The site on this acylphosphatase poses a mixed chemical problem: a helix carries leucine and isoleucine side chains among charged and polar ones, and beside it lies a stretch of β-sheet. A binder has to cover nonpolar surface without stranding charges or hydrogen-bonding groups away from water. The binder here is a nanobody (VHH). All structures and effects on binding are computed, not measured.

Target sequence: MTVIARRLTILGRVQGVFYRNWAVETARGLGLAGWVRNRMDGSVEALVEGSQDGVERFILLARQGPPAARVARIDATDAAVEGHESFRKLPTA

Starting nanobody: EVQLLESGGGLVQPGGSLRLSCAASGFTFSAYLISWVRQAPGKGPEWVSGITSSGTYKYYADSVKGRFTISRDNSKNTLYLQMNSLRAEDTAVYYCARLGVPSGDDLKFYRGQGTLVTVSS

Here is the predicted structure of the unmutated complex.
Amino acid sequence: MTVIARRLTILGRVQGVFYRNWAVETARGLGLAGWVRNRMDGSVEALVEGSQDGVERFILLARQGPPAARVARIDATDAAVEGHESFRKLPTA
Amino acid sequence: EVQLLESGGGLVQPGGSLRLSCAASGFTFSAYLISWVRQAPGKGPEWVSGITSSGTYKYYADSVKGRFTISRDNSKNTLYLQMNSLRAEDTAVYYCARLGVPSGDDLKFYRGQGTLVTVSS
Repeated sequence: MTVIARRLTILGRVQGVFYRNWAVETARGLGLAGWVRNRMDGSVEALVEGSQDGVERFILLARQGPPAARVARIDATDAAVEGHESFRKLPTA
Repeated sequence: EVQLLESGGGLVQPGGSLRLSCAASGFTFSAYLISWVRQAPGKGPEWVSGITSSGTYKYYADSVKGRFTISRDNSKNTLYLQMNSLRAEDTAVYYCARLGVPSGDDLKFYRGQGTLVTVSS
């Protein structure tokens, strides 16, 4: 299995809607590692690493997010694999 | 150069069907997830559906679940959207879109010029 990583910036009504909790549960269910955090500018940022199919599934599910979220856009960039062993929430940056 | 060319739009009555196509060139189509996004007059873009690079997993906005089906043929570099049970609120310009923000100077996602779908009695 080839491990890849993507860095995501998730824009819209995405803070205060349980987005990070949703992301943790979803990433773990897909066997992915990495992290998710709120940004001071109102966006949600994530690093997601695992199989290409798993990472792509996460991105597509993240377009909807939890029921209260209104995702306007997801920007995704290639990222170096950091070697995370779990998927966690990080402090707001 | 990355190119996406949407086609198949037109005028259709409520309850009708249309099949949209998106022809891709200038990149390895089979390596990318692709989405359909639509923009109704006077509104912002709305994500409609997406499909993994392999074609194995498909996802839909709640507004179109059960009515629209996304598919891809990686041997033909083509993405499809089968739209059934069309409603007036489906009226929009439809775009296929590849998320691809490479490192360096090109930080934009790629989409075509779109194809217009008008649902009107």

Numbering is sequential along each chain and follows no antibody scheme. In the starting model, the nanobody's CDR1 and CDR2 loops and nearby framework meet the target helix from Gln52 to Gln64, while CDR3 reaches target Ala76 in the sheet. Each design is built on the current lead and compared with it.

## Design 1: G100P+V101A

Both mutations lie in CDR3, where Gly100 has no stable target contact and Val101 shares a backbone hydrogen bond with target Ala76. Predicted affinity is higher, and this design becomes the current lead.

Pro100 grazes target Ile74, Asp75 and Ala76, Ala101 holds no lasting contact, and framework Trp47 loses target Gln64. These contacts do not explain the gain. Proline may stiffen the loop, but this comparison cannot separate the two mutations.

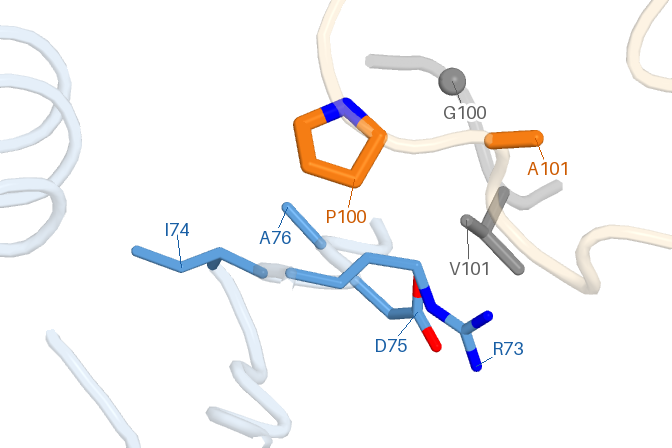
G100P+V101A near target Arg73 to Ala76, with the old binder overlaid on the new pose, old side chains gray, new ones orange and target residues blue. Here and below, any dashes link polar atoms that lie close in one sampled model; the text follows the consensus of the predictions, so the two can differ.

## Design 2: L33A

Leu33 in CDR1 rests against target Glu56, Ile59 and Leu60. With alanine there, the modelled interface deteriorates sharply.

Ala33 still meets Glu56 and Leu60 but no longer reaches Ile59, and binder Thr52 loses its packing against Glu56. A methyl group is probably too short to cover this nonpolar part of the helix.

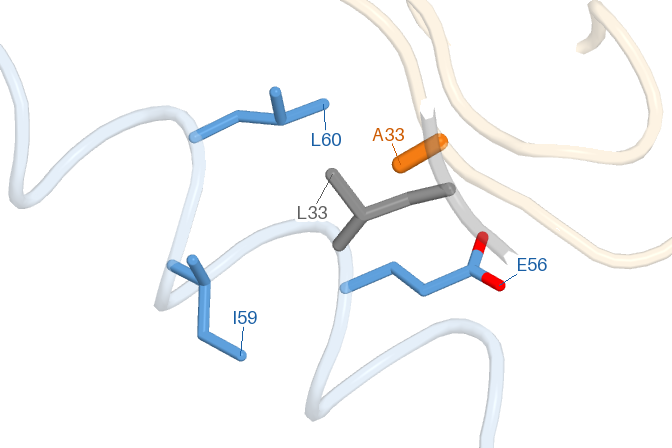
L33A beside target Glu56, Ile59 and Leu60.

## Design 3: A31Y+T52N

Ala31 in CDR1 hydrogen-bonds through its backbone to target Gln52, and Thr52 in CDR2 lies against target Glu56. The double mutation is predicted to be severely damaging.

No reliable binding pose emerges. The tyrosine may be too bulky, or asparagine may fit poorly in place of the branched threonine, but neither can be singled out.

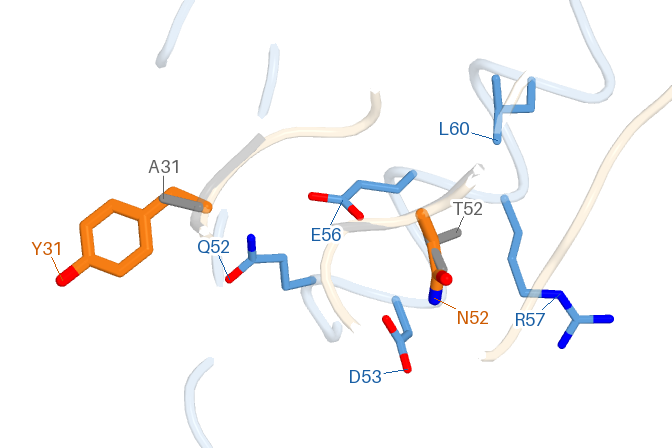
A31Y+T52N overlaid on the lead's pose, near target Gln52, Asp53 and Glu56.

## Design 4: L33E+A101V

Binder Leu33 contacts target Glu56, Ile59 and Leu60, while Ala101 in CDR3 has no consistent partner. Predicted affinity is much lower with this pair of mutations.

The complex is too uncertain to assign contacts. Glutamate would bring a negative charge next to Glu56 and two nonpolar side chains, a plausible cause, although this design does not isolate it.

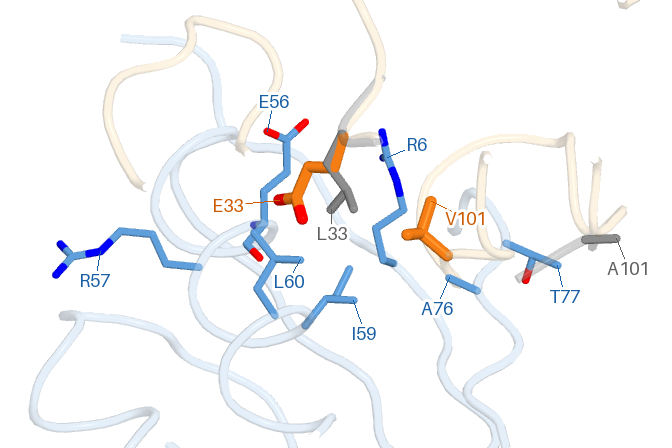
L33E+A101V placed on the lead's pose, with target Glu56, Ile59, Leu60 and Ala76.

## Design 5: I51W

Ile51 in CDR2 makes only glancing contact with target Leu60. Tryptophan here is predicted to be highly damaging.

The nanobody finds no dependable placement. This position usually points into the nanobody's own core, so a large ring may distort the base of CDR2.

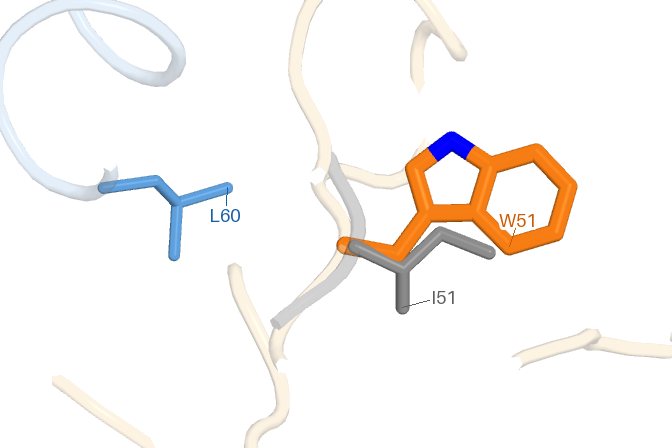
I51W overlaid on the lead's pose, with target Leu60.

## Design 6: Y57R

Tyr57 in CDR2 lies against target Asp53 and Arg57. Replacing it with arginine gives far lower predicted affinity.

The bound pose is unresolved. Arginine could in principle pair with Asp53, but it would also face the target's positively charged Arg57, which an aromatic ring probably suits better.

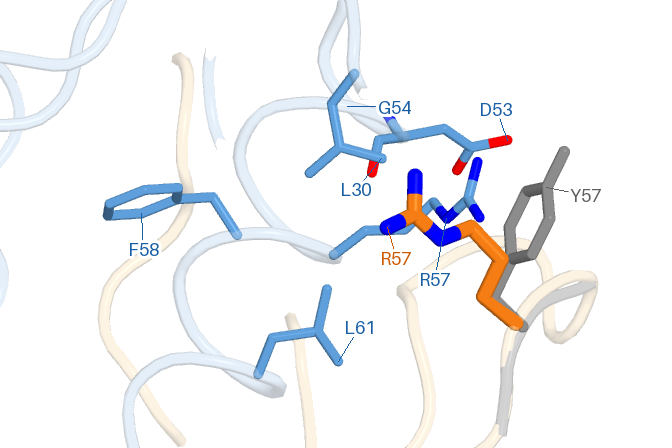
Y57R on the lead's pose, near target Asp53, Arg57 and Leu61.

## Design 7: Y57K

Lysine now replaces the same binder tyrosine, whose ring covers target Asp53 and Arg57. The modelled interface deteriorates greatly.

Again there is no trustworthy pose. The similar results for two positive side chains suggest that any attraction to Asp53 cannot offset lost ring packing and repulsion from the target's arginine.

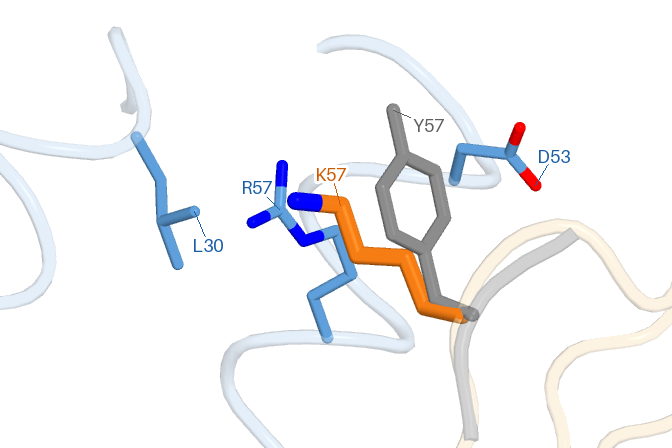
Y57K on the lead's pose, near target Leu30, Asp53 and Arg57.

## Design 8: Y59W

Tyr59 in CDR2 hydrogen-bonds to target Arg57 and nestles against that residue, Leu60 and Leu61. Predicted affinity is much lower with tryptophan.

The model gives no clear binding geometry. Tryptophan is wider and lacks the hydroxyl, so it probably cannot reproduce tyrosine's combination of fit and hydrogen bonding.

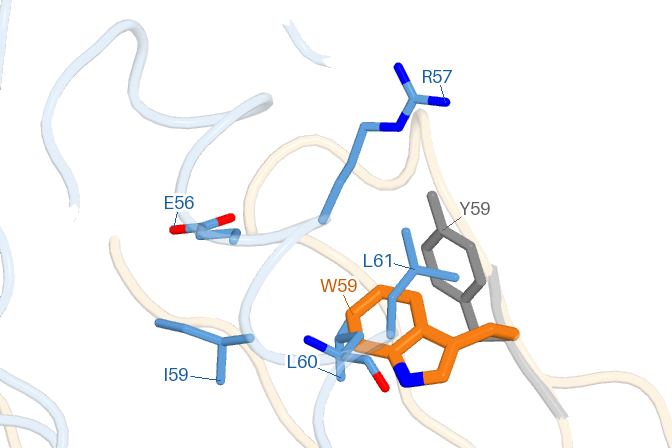
Y59W overlaid on the lead's pose, beside target Arg57, Leu60 and Leu61.

## Design 9: A31K

Ala31 in CDR1 engages target Gln52 through a backbone hydrogen bond. Lysine is predicted to be advantageous, and it joins G100P+V101A in the current lead.

Lys31 keeps that bond and adds no contact, so the reason is not evident. Its flexible side chain may stay solvated while feeling a longer-range attraction to target Asp53 and Glu56.

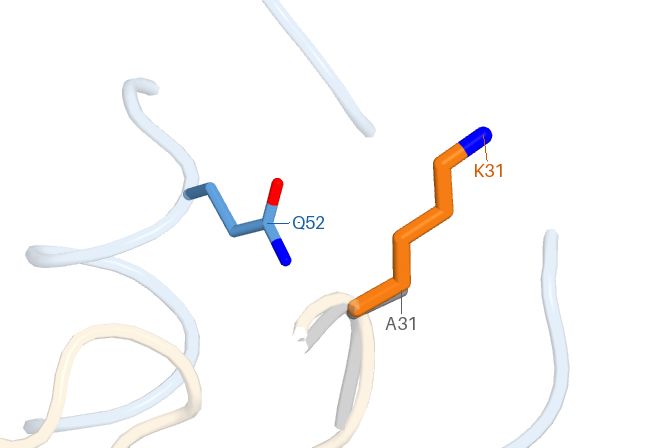
A31K beside target Gln52.

## Design 10: S53Y

Ser53 in CDR2 hydrogen-bonds to target Gln52 and Glu56, and its backbone also bonds to Glu56. With tyrosine in its place, the modelled interface deteriorates severely.

No pose can be assigned with confidence. Tyrosine carries its hydroxyl much farther from the backbone, and its ring probably disrupts this close polar network.

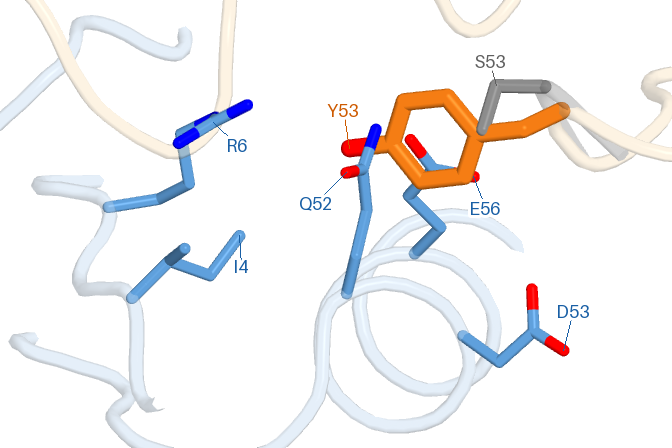
S53Y placed on the lead's pose, near target Gln52, Asp53 and Glu56.

## Design 11: A101V

In the current lead, Ala101 in CDR3 now shows a backbone-to-backbone hydrogen bond with target Ala76. Returning to the starting valine gives much higher predicted affinity, and the mutation is carried forward.

Val101 makes the same bond, so contacts alone do not account for the difference. Branched valine favors an extended backbone and may hold the loop ready to meet the target strand. In hindsight, this points to proline as the helpful mutation in design 1 and glutamate as the harmful one in design 4, though the backgrounds differ.

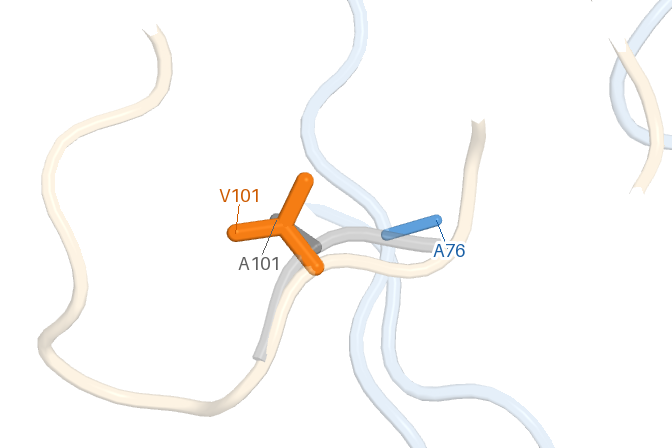
A101V beside target Ala76.

## Design 12: I51Y

Tyrosine replaces binder Ile51, which only brushes target Leu60. The mutation is predicted to be strongly damaging.

Tyr51 remains marginal to Leu60, but its neighbors shift. Binder Ser35 and Thr56 gain hydrogen bonds to target Arg63 and Asp53, respectively. Binder Tyr57 trades target Asp53 for Leu60, and binder Tyr59 loses its hydrogen bond to target Arg57. As with tryptophan, a large ring seems to disturb CDR2, and the added bonds do not compensate.

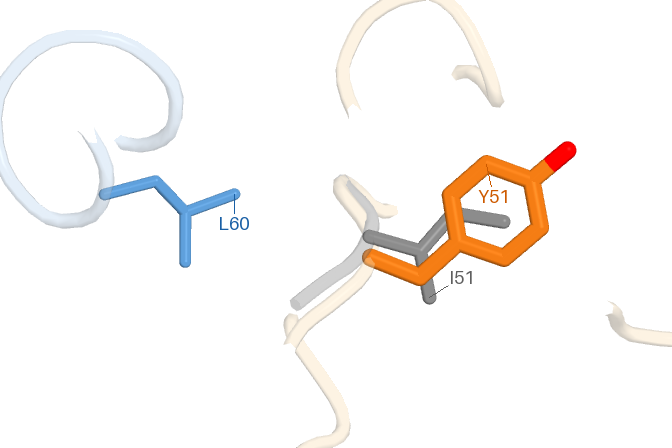
I51Y with target Leu60.

## Design 13: L33R

In the current lead, binder Leu33 sits against target Glu56 and Ile59. Predicted affinity is far lower with arginine.

Although a salt bridge to Glu56 is conceivable, no credible pose results. Together with the alanine and glutamate variants, this suggests that the position needs a nonpolar side chain of about leucine's size.

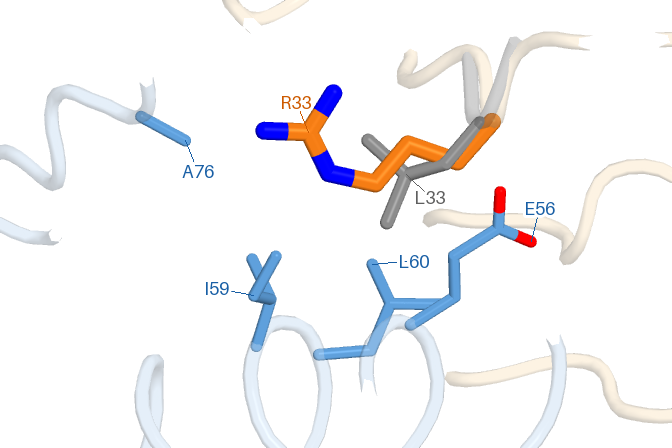
L33R on the lead's pose, near target Glu56, Ile59 and Leu60.

## Design 14: G50W

Gly50 at the start of CDR2 is just within reach of target Leu60. The modelled interface deteriorates drastically with tryptophan.

The nanobody's position becomes uncertain. Glycine probably leaves room for Leu60 to approach, and a bulky ring would take that space.

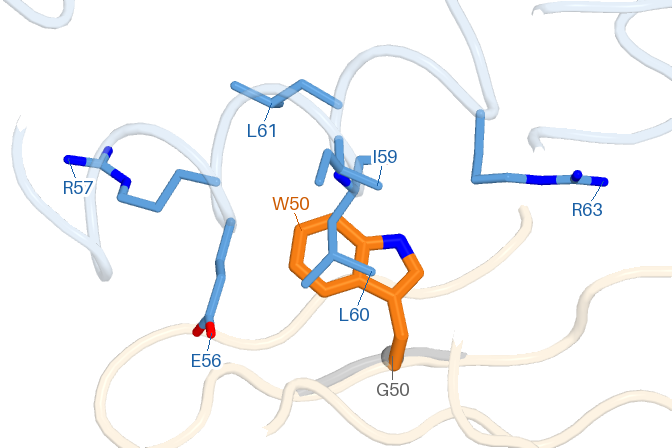
G50W overlaid on the lead's pose, near target Ile59, Leu60 and Arg63.

## Design 15: L107R

Leu107 in CDR3 leans on target Arg73. Predicted affinity is lower with arginine, though the drop is less severe than the earlier ones.

Arg107 keeps no persistent target contact. Leucine can lie along the hydrocarbon part of Arg73, whereas a second positive charge is probably repelled into solvent.

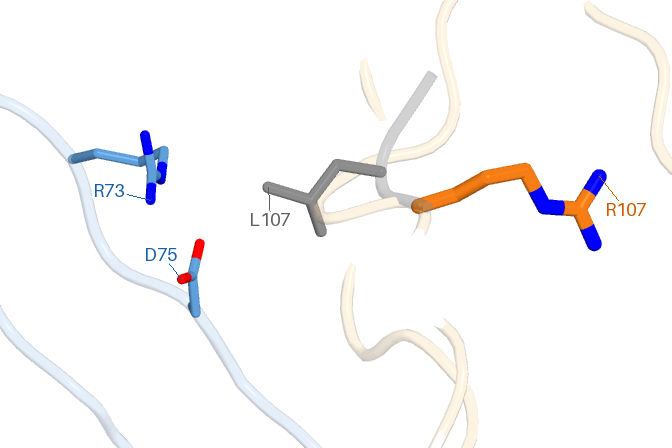
L107R near target Arg73 and Asp75.

## Design 16: P100L

In the current lead, Pro100 in CDR3 fits against target Arg6, Ala76 and Thr77. Leucine is predicted to be very damaging.

Leu100 retains only Ala76, and neighboring binder Leu99 loses its own contact with that residue. Proline's compact ring likely sets a loop shape that neither leucine nor the original glycine holds as well.

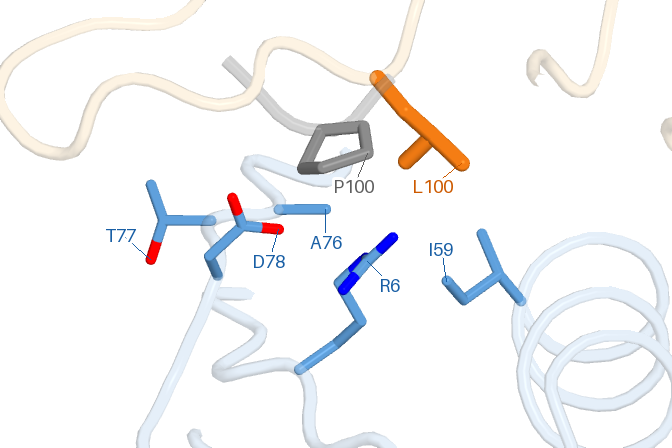
P100L near target Arg6, Ala76 and Thr77.

## The resulting lead

Design 11 ranks highest, with predicted affinity far above the start and a confidently modelled interface. It differs from the start by A31K+G100P, since position 101 is valine in both.

Final nanobody: EVQLLESGGGLVQPGGSLRLSCAASGFTFSKYLISWVRQAPGKGPEWVSGITSSGTYKYYADSVKGRFTISRDNSKNTLYLQMNSLRAEDTAVYYCARLPVPSGDDLKFYRGQGTLVTVSS

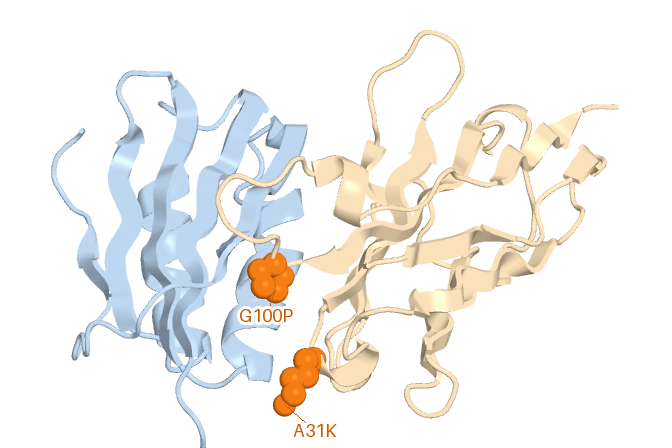
The final complex, with the target pale blue, the binder pale orange and the side chains of A31K+G100P as orange spheres.

## What the target favors

Along the helix, the predictions favor a medium-sized nonpolar side chain at binder position 33, with leucine reaching target Ile59. They favor a small hydrogen-bonding serine at 53 for target Gln52 and Glu56, and tyrosines at 57 and 59 around target Arg57, the latter also covering Leu60 and Leu61. Lysine is preferred to alanine at 31. Binder Trp47, Thr52, Ser54 and Asp62 also contact the helix, but none is tested alone.

Along the sheet, the predictions favor a CDR3 with proline at 100, valine at 101 bonding through its backbone to target Ala76, and nonpolar leucine at 107 against target Arg73.

They disfavor shortening or charging binder position 33, positive charge at 57 or 107, leucine at 100 and tryptophan at 59. Large rings also fare poorly at 50, 51 and 53, and the first two suggest that little contact with the target need not mean spare room.